# Reading an Antibody Interface on a Clostridium DUF6547 Protein

Target, a DUF6547 family protein from Clostridium: MEKGLLYYKEFIDKLVDMSKSCTDANNIKNGSYPKVAVYQNMNAILEKLSQEERQVLSDSIQSCYSSAVFDVLSYLEWLSCCRNMQISIDGEILSSSTFEGFSDDFIGRSNDWEWPK
Starting antibody, heavy chain (HC) then light chain (LC): VH: EVQLVESGAEVKKPGASVKVSCKASGYTFTSYYIHWVRQAPGQRLEWMGWISPRHGFTKYSQKFQDRVTITRDTSASTAYMELSSLRSEDTAIYYCARRPERKGKGVKLSDKEALEYWGQGTLVTVSS VL: QSALTQPASVSGSPGQSITISCTGTSSDIGKSKAISWFQQHPGKAPKLMLYDVSKRPSGVSSRFSGSKSGNTASLTISGLQAEDEADYYCSSVTENMELVFGGGTKLTVL

## The site

The site combined helices with a neighboring loop. The target's helices offered Glu77, Trp78, Cys81 and Cys82 on one side, and Asp104 and Ile107 on another. Between them ran the target loop from Ser96 to Gly101, with Phe99 and Glu100 in it. So the surface was partly greasy and aromatic, partly acidic.

All the structures and outcomes here came from computation; nobody measured binding. Each variant was compared with the best design so far, the incumbent. Residues are counted straight along each chain. The starting antibody had no reliably placed pose, so its contacts could not be read.

## HC CDR3 and LC CDR3

We began in HC CDR3 with HC p.Ser110Thr. Scored; predicted verdict: neutral. The incumbent stayed. Neither residue had a dependable pose, so contacts could not explain the tie. Serine and threonine both carry a hydroxyl, which may be why so little changed.

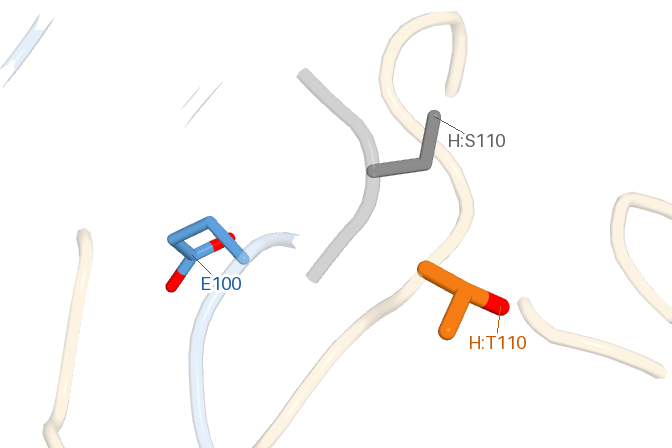
HC p.Ser110Thr near target Glu100, with the old side chain gray, the new one orange, target residues blue, and the old binder laid onto the new pose. Throughout, dashed lines are the polar contacts of just the one model drawn; the text follows the consensus of the predictions, so the two can differ.

Next came LC CDR3, with LC p.Met97Trp. The predicted consequence was weakened binding, and methionine was kept. Again neither side chain was placed confidently, so the cause stayed open. Tryptophan is bulkier and more rigid than methionine, and perhaps fitted less easily.

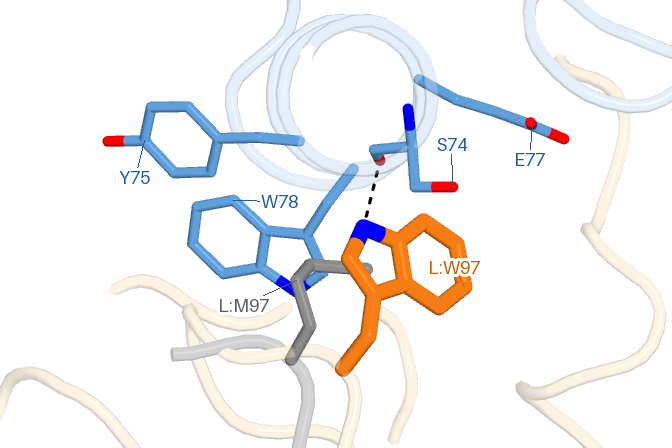
LC p.Met97Trp, with target Ser74, Tyr75, Glu77 and Trp78.

## HC CDR2

The next variant carried HC p.Ser52Asn. Think of it as a predicted upgrade to binding; asparagine went into the incumbent. Ser52 had shown no readable contact, whereas Asn52 formed a hydrogen bond to the target's Asp104. A polar amide plausibly suits an acidic neighbor.

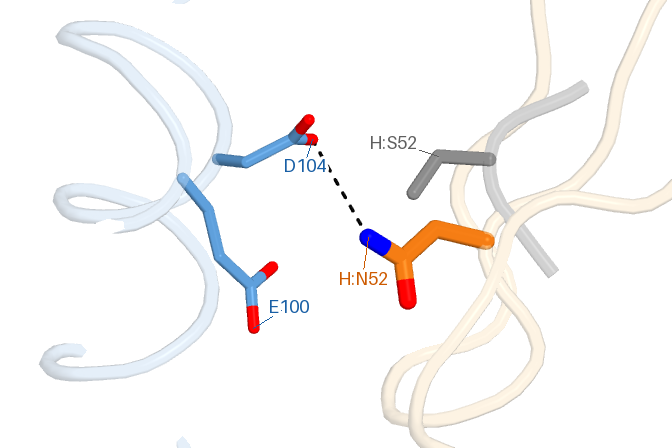
HC p.Ser52Asn, with target Glu100 and Asp104.

## HC CDR3 and its light-chain neighbors

Two edits then came together: HC p.Leu109Ser and LC p.Thr94Asn. Against the incumbent, the predicted advantage went to the incumbent, which stood. Leu109 had packed against target Trp78 and Cys81, and the backbone of LC Thr94 had hydrogen-bonded to Trp78. Neither replacement had a confident placement. Small, polar serine seems a poor substitute for leucine beside tryptophan, but the pair cannot tell us which edit did the harm.

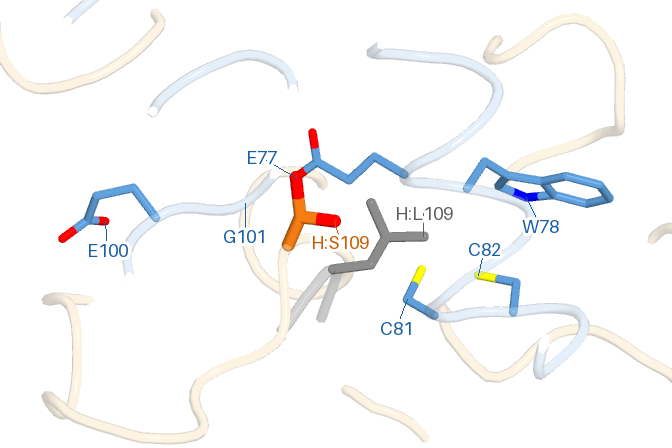
HC p.Leu109Ser, with target Glu77, Trp78, Cys81, Cys82, Glu100 and Gly101.

HC p.Asp111Glu lengthened an acidic side chain by one carbon. The short version: likely better binding, and glutamate was carried forward. Neither residue touched the target steadily. Next door, HC Lys112 gained a hydrogen bond to the backbone of target Glu100. The edit may have helped indirectly, but the contacts do not show how.

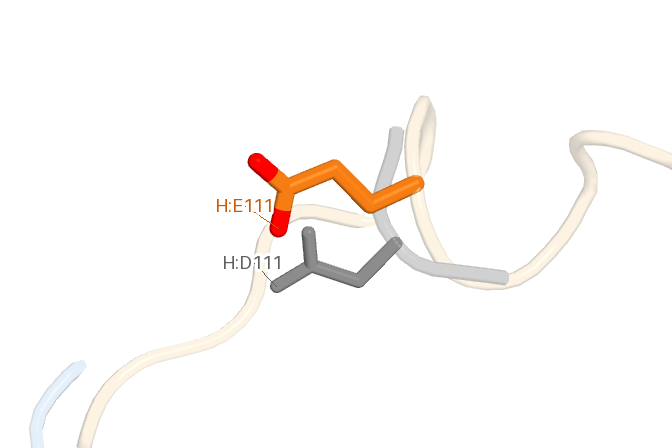
HC p.Asp111Glu, with no target residue close enough to be drawn.

The next variant paired HC p.Arg102Lys with HC p.Gly106Lys. Its predicted binding was judged equivalent, and the incumbent kept Arg102 and Gly106. Lys102 preserved the salt bridge to target Glu100, as its positive charge would allow. Gly106 had lightly met target Ser97, Thr98 and Phe99; Lys106 grazed only Ser97, while HC Val107 gained a backbone hydrogen bond there.

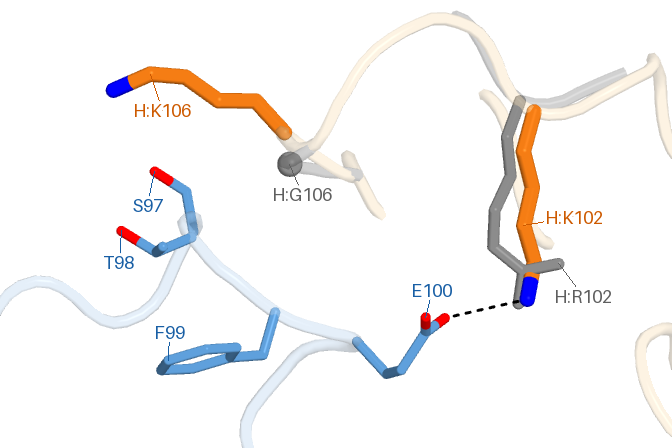
HC p.Arg102Lys and HC p.Gly106Lys, with target Ser97, Thr98, Phe99 and Glu100.

Then HC p.Arg102Phe was combined with LC p.Ser32Val. Scored; predicted verdict: a large loss, so neither edit was kept. Arg102's salt bridge to target Glu100 disappeared, and Phe102 found no settled place. LC Ser32 had only brushed target Trp78 and Cys82, and Val32 was not placed confidently either. Phenylalanine cannot answer glutamate's charge, a likely part of the problem, though the two edits were not separated.

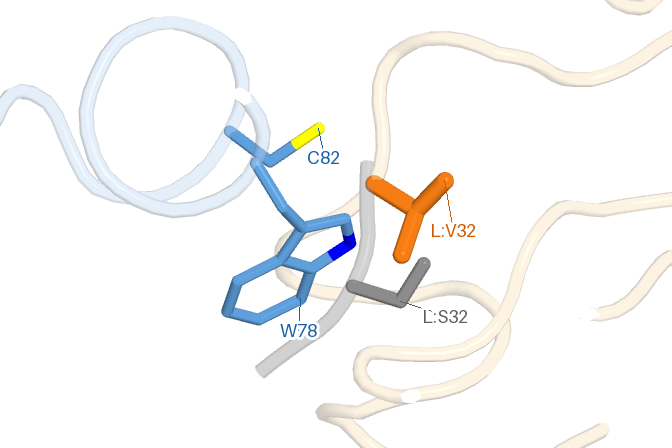
LC p.Ser32Val, with target Trp78 and Cys82.

## HC CDR2 and CDR1

Back at position 52, the variant was HC p.Asn52Tyr. The predicted consequence was weakened binding, and asparagine stayed. Asn52 gave up its hydrogen bond to target Asp104, while Tyr52 packed on Ile107 instead. LC Lys31 also lost its packing on target Trp78. Gaining a greasy contact apparently did not repay the lost polar one.

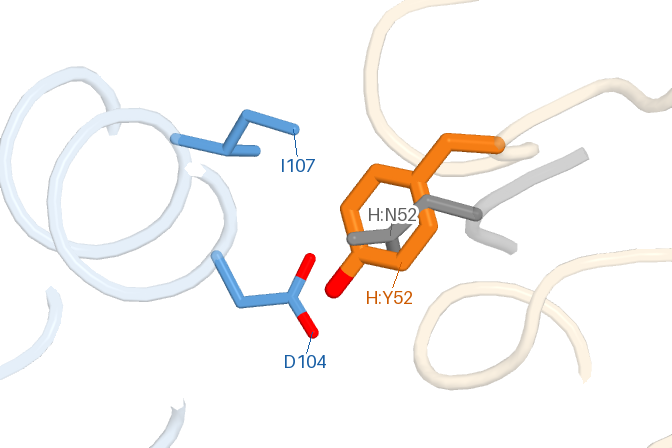
HC p.Asn52Tyr, with target Asp104 and Ile107.

The same tyrosine returned with a partner: HC p.Tyr33Arg plus HC p.Asn52Tyr. Think of this pair as a predicted upgrade to binding; both edits entered the incumbent. Tyr33 had hydrogen-bonded to and packed on target Asp104. Arg33 made a salt bridge with it, and Tyr52 now packed on Asp104 too. Arginine's positive charge plausibly made up for the lost asparagine bond. Arg33 was never tried alone, so the credit belongs to the pair.

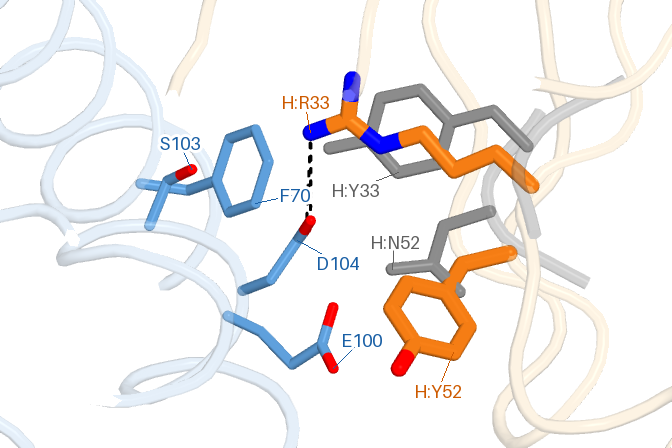
HC p.Tyr33Arg and HC p.Asn52Tyr, with target Phe70, Glu100, Ser103 and Asp104.

## HC CDR3 against the target loop

Attention moved to HC p.Lys105Ile with HC p.Gly106Lys. Against the incumbent, the predicted advantage to the incumbent was large, and it remained in place. Both edited residues made only light contact with the target loop around Phe99. Elsewhere, HC Arg99 lost its salt bridge to target Glu100, and HC Leu109 lost its packing on Glu77. Losing a charge pair may have mattered, but this variant alone could not apportion blame.

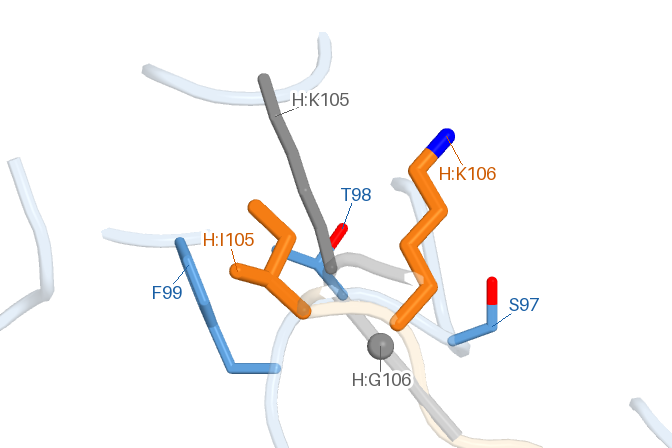
HC p.Lys105Ile and HC p.Gly106Lys, with target Ser97, Thr98 and Phe99.

HC p.Gly106Lys was then tested by itself. The short version: likely worse binding, and glycine stayed. Lys106 packed on target Ser97, and HC Val107 gained contacts with Ser97 and Phe99 but lost a backbone hydrogen bond to Phe99. The extra contacts did not pay off. A long, charged side chain may simply sit awkwardly where glycine had none.

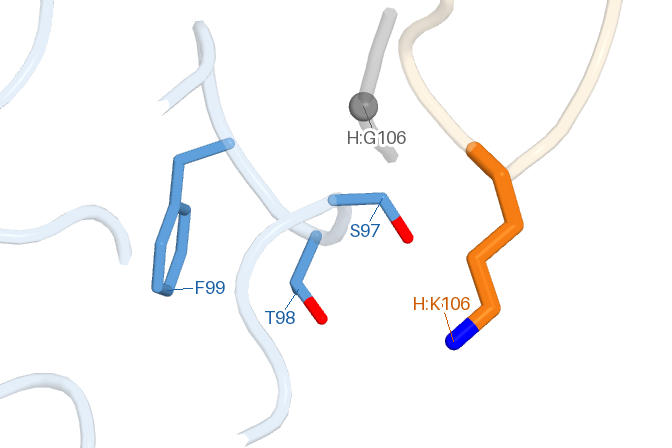
HC p.Gly106Lys on its own, with target Ser97, Thr98 and Phe99.

Its former partner, HC p.Lys105Ile, had its own turn. Predicted binding was judged equivalent, so Lys105 was retained. Ile105 packed on target Phe99 and Pro116, where Lys105 had made only glancing contact with Thr98 and Phe99. That suits a greasy side chain, but HC Leu109 lost its packing on Glu77, which may have evened things out.

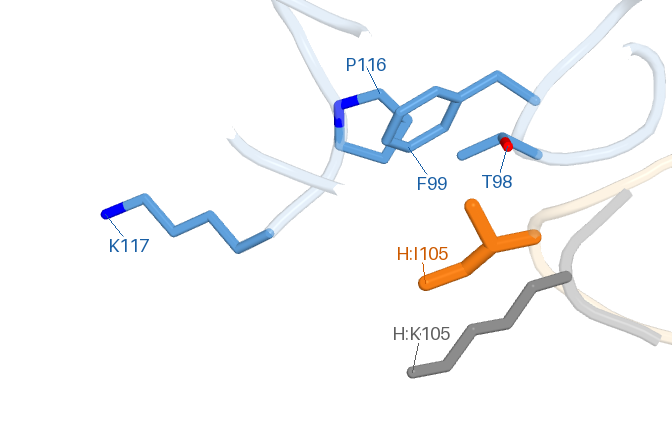
HC p.Lys105Ile, with target Thr98, Phe99, Pro116 and Lys117.

Next was HC p.Lys112Thr. Scored; predicted verdict: a large loss. The incumbent kept its lysine. Lys112 had formed salt bridges with target Glu77 and Asp104, and its side chain had hydrogen-bonded to the backbone of Glu100. Thr112 had no confidently placed contact. Threonine carries no charge to offer those two acids, which probably explains much of the drop.

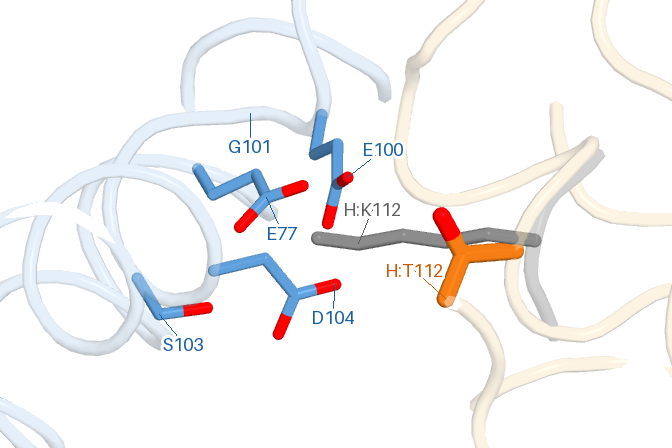
HC p.Lys112Thr, with target Glu77, Glu100, Gly101, Ser103 and Asp104.

## LC CDR3 against Trp78

LC p.Thr94Asn came back, this time without a partner. The predicted consequence was preserved binding, and threonine remained. Residue 94 used its backbone to hydrogen-bond with target Trp78 both before and after, so the side chain probably mattered little. This shifts suspicion for the earlier paired loss toward HC Leu109Ser, without proving it, because the incumbent had changed in between.

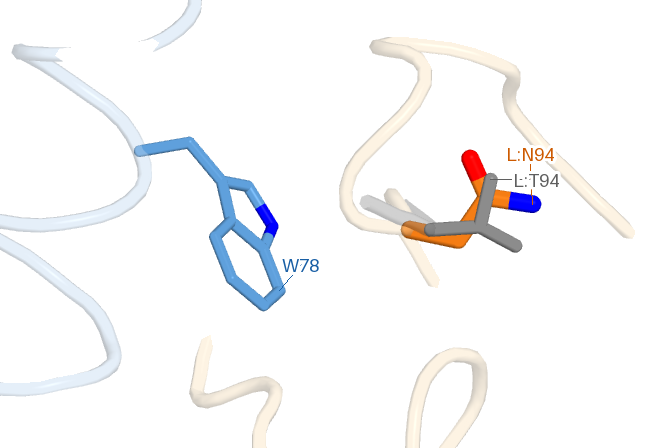
LC p.Thr94Asn, with target Trp78.

## HC CDR3 between helix and loop

HC p.Lys105Ile was now joined by HC p.Leu109Met. Think of the combination as a predicted upgrade to binding, and both edits were adopted. Ile105 again packed on target Phe99 and Pro116. Met109 kept Leu109's packing on Glu77, Trp78 and Cys81, whereas isoleucine alone had cost the Glu77 contact. Methionine is also greasy, and may accommodate Ile105 better. It was never tested alone, so the gain stays with the pair.

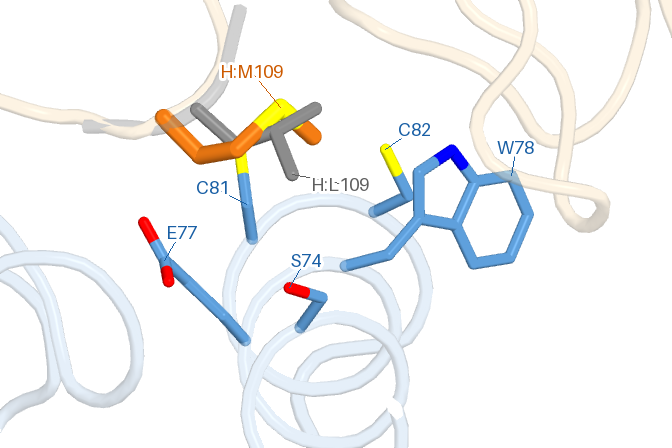
HC p.Leu109Met, with target Ser74, Glu77, Trp78, Cys81 and Cys82.

Another pair followed: HC p.Gly106Lys and LC p.Asn96Lys. Against the incumbent, the predicted advantage to the incumbent was again large, and nothing changed hands. LC residue 96 had no steady target contact in either form. The losses lay elsewhere: HC Lys59 no longer met target Ser67 and Phe70, and HC Arg99 lost its salt bridge to Glu100. Missing polar and charged contacts fit the drop, but do not assign it to either edit.

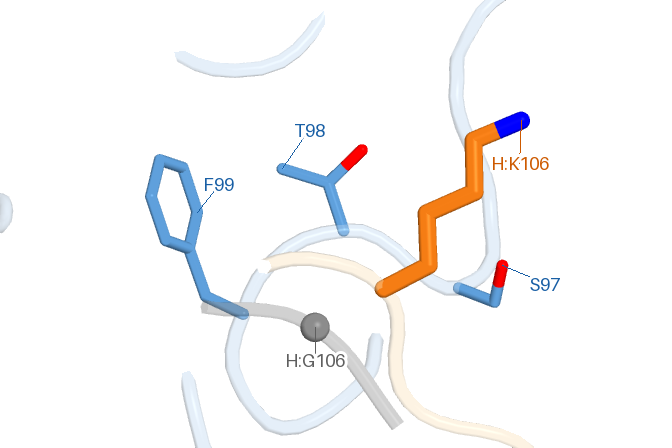
HC p.Gly106Lys from the pair with LC p.Asn96Lys, with target Ser97, Thr98 and Phe99.

HC p.Gly106Lys was also tried alone on this incumbent. The short version: likely much worse binding, and glycine held its place. Lys106 still only skimmed target Ser97 and Thr98. Meanwhile HC Ile105 lost its packing on Pro116, and HC Lys112 lost its packing on Glu100. The lysine's bulk may have disturbed its neighbors.

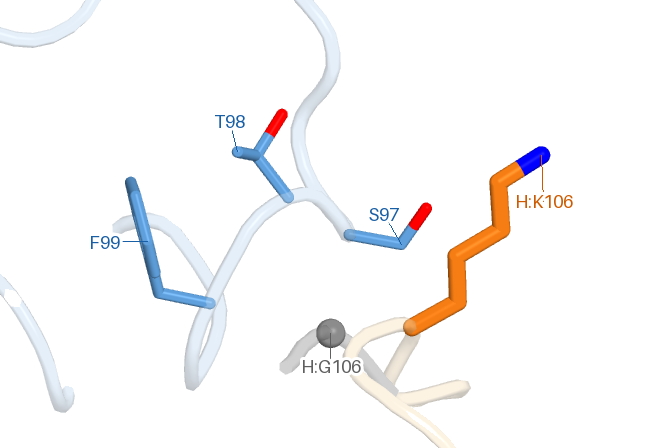
HC p.Gly106Lys alone beside Ile105, with target Ser97, Thr98 and Phe99.

The best design overall was therefore the incumbent carrying HC Arg33, Tyr52, Ile105, Met109 and Glu111. It was predicted to bind far better than the start, with moderate confidence in its modelled interface.

Best design, HC then LC: VH: EVQLVESGAEVKKPGASVKVSCKASGYTFTSYRIHWVRQAPGQRLEWMGWIYPRHGFTKYSQKFQDRVTITRDTSASTAYMELSSLRSEDTAIYYCARRPERKGIGVKMSEKEALEYWGQGTLVTVSS VL: QSALTQPASVSGSPGQSITISCTGTSSDIGKSKAISWFQQHPGKAPKLMLYDVSKRPSGVSSRFSGSKSGNTASLTISGLQAEDEADYYCSSVTENMELVFGGGTKLTVL

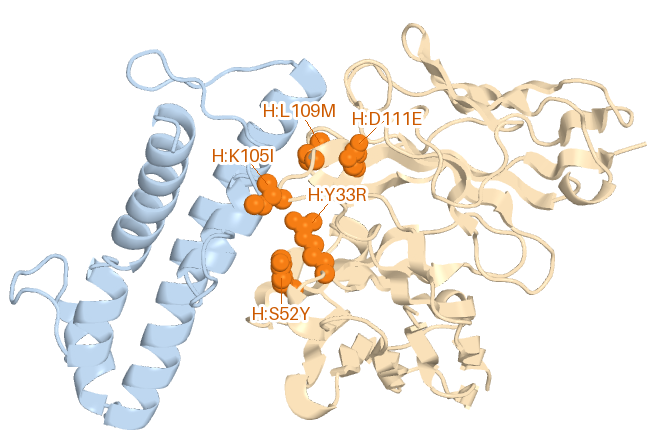
The whole final complex, target pale blue and binder pale orange, with side chains that differ from the start as orange spheres.

## What this target wants from a binder

The predictions favor positive charge opposite the target's acids. HC Lys112, facing Glu77, Asp104 and the Glu100 backbone, had the clearest support: threonine there was a large predicted loss. At HC 102, arginine or lysine could pair with Glu100; phenylalanine appeared only in a poor pair. HC Arg33 suited Asp104 when Tyr52 came with it. With Tyr33 in place, Asn52 was the better choice.

Around Trp78, the predictions favor a greasy side chain at HC 109, leucine or methionine, over serine, though serine was tested only in a pair. LC Met97 was preferred to tryptophan. LC 94 worked through its backbone and tolerated threonine or asparagine. Facing Phe99 and Pro116, HC Ile105 merely matched lysine alone, but belonged to a better pair with Met109.

HC 106 is best left as glycine. Lysine there tied once, beside Arg102Lys, and lowered the predicted ranking in every later variant, alone or paired. Glutamate at HC 111 was favored over aspartate for reasons the contacts leave unclear. HC Trp50, Phe57 and Lys59 also met the target around Phe70 in the final model, but were never varied, so their importance remains untested.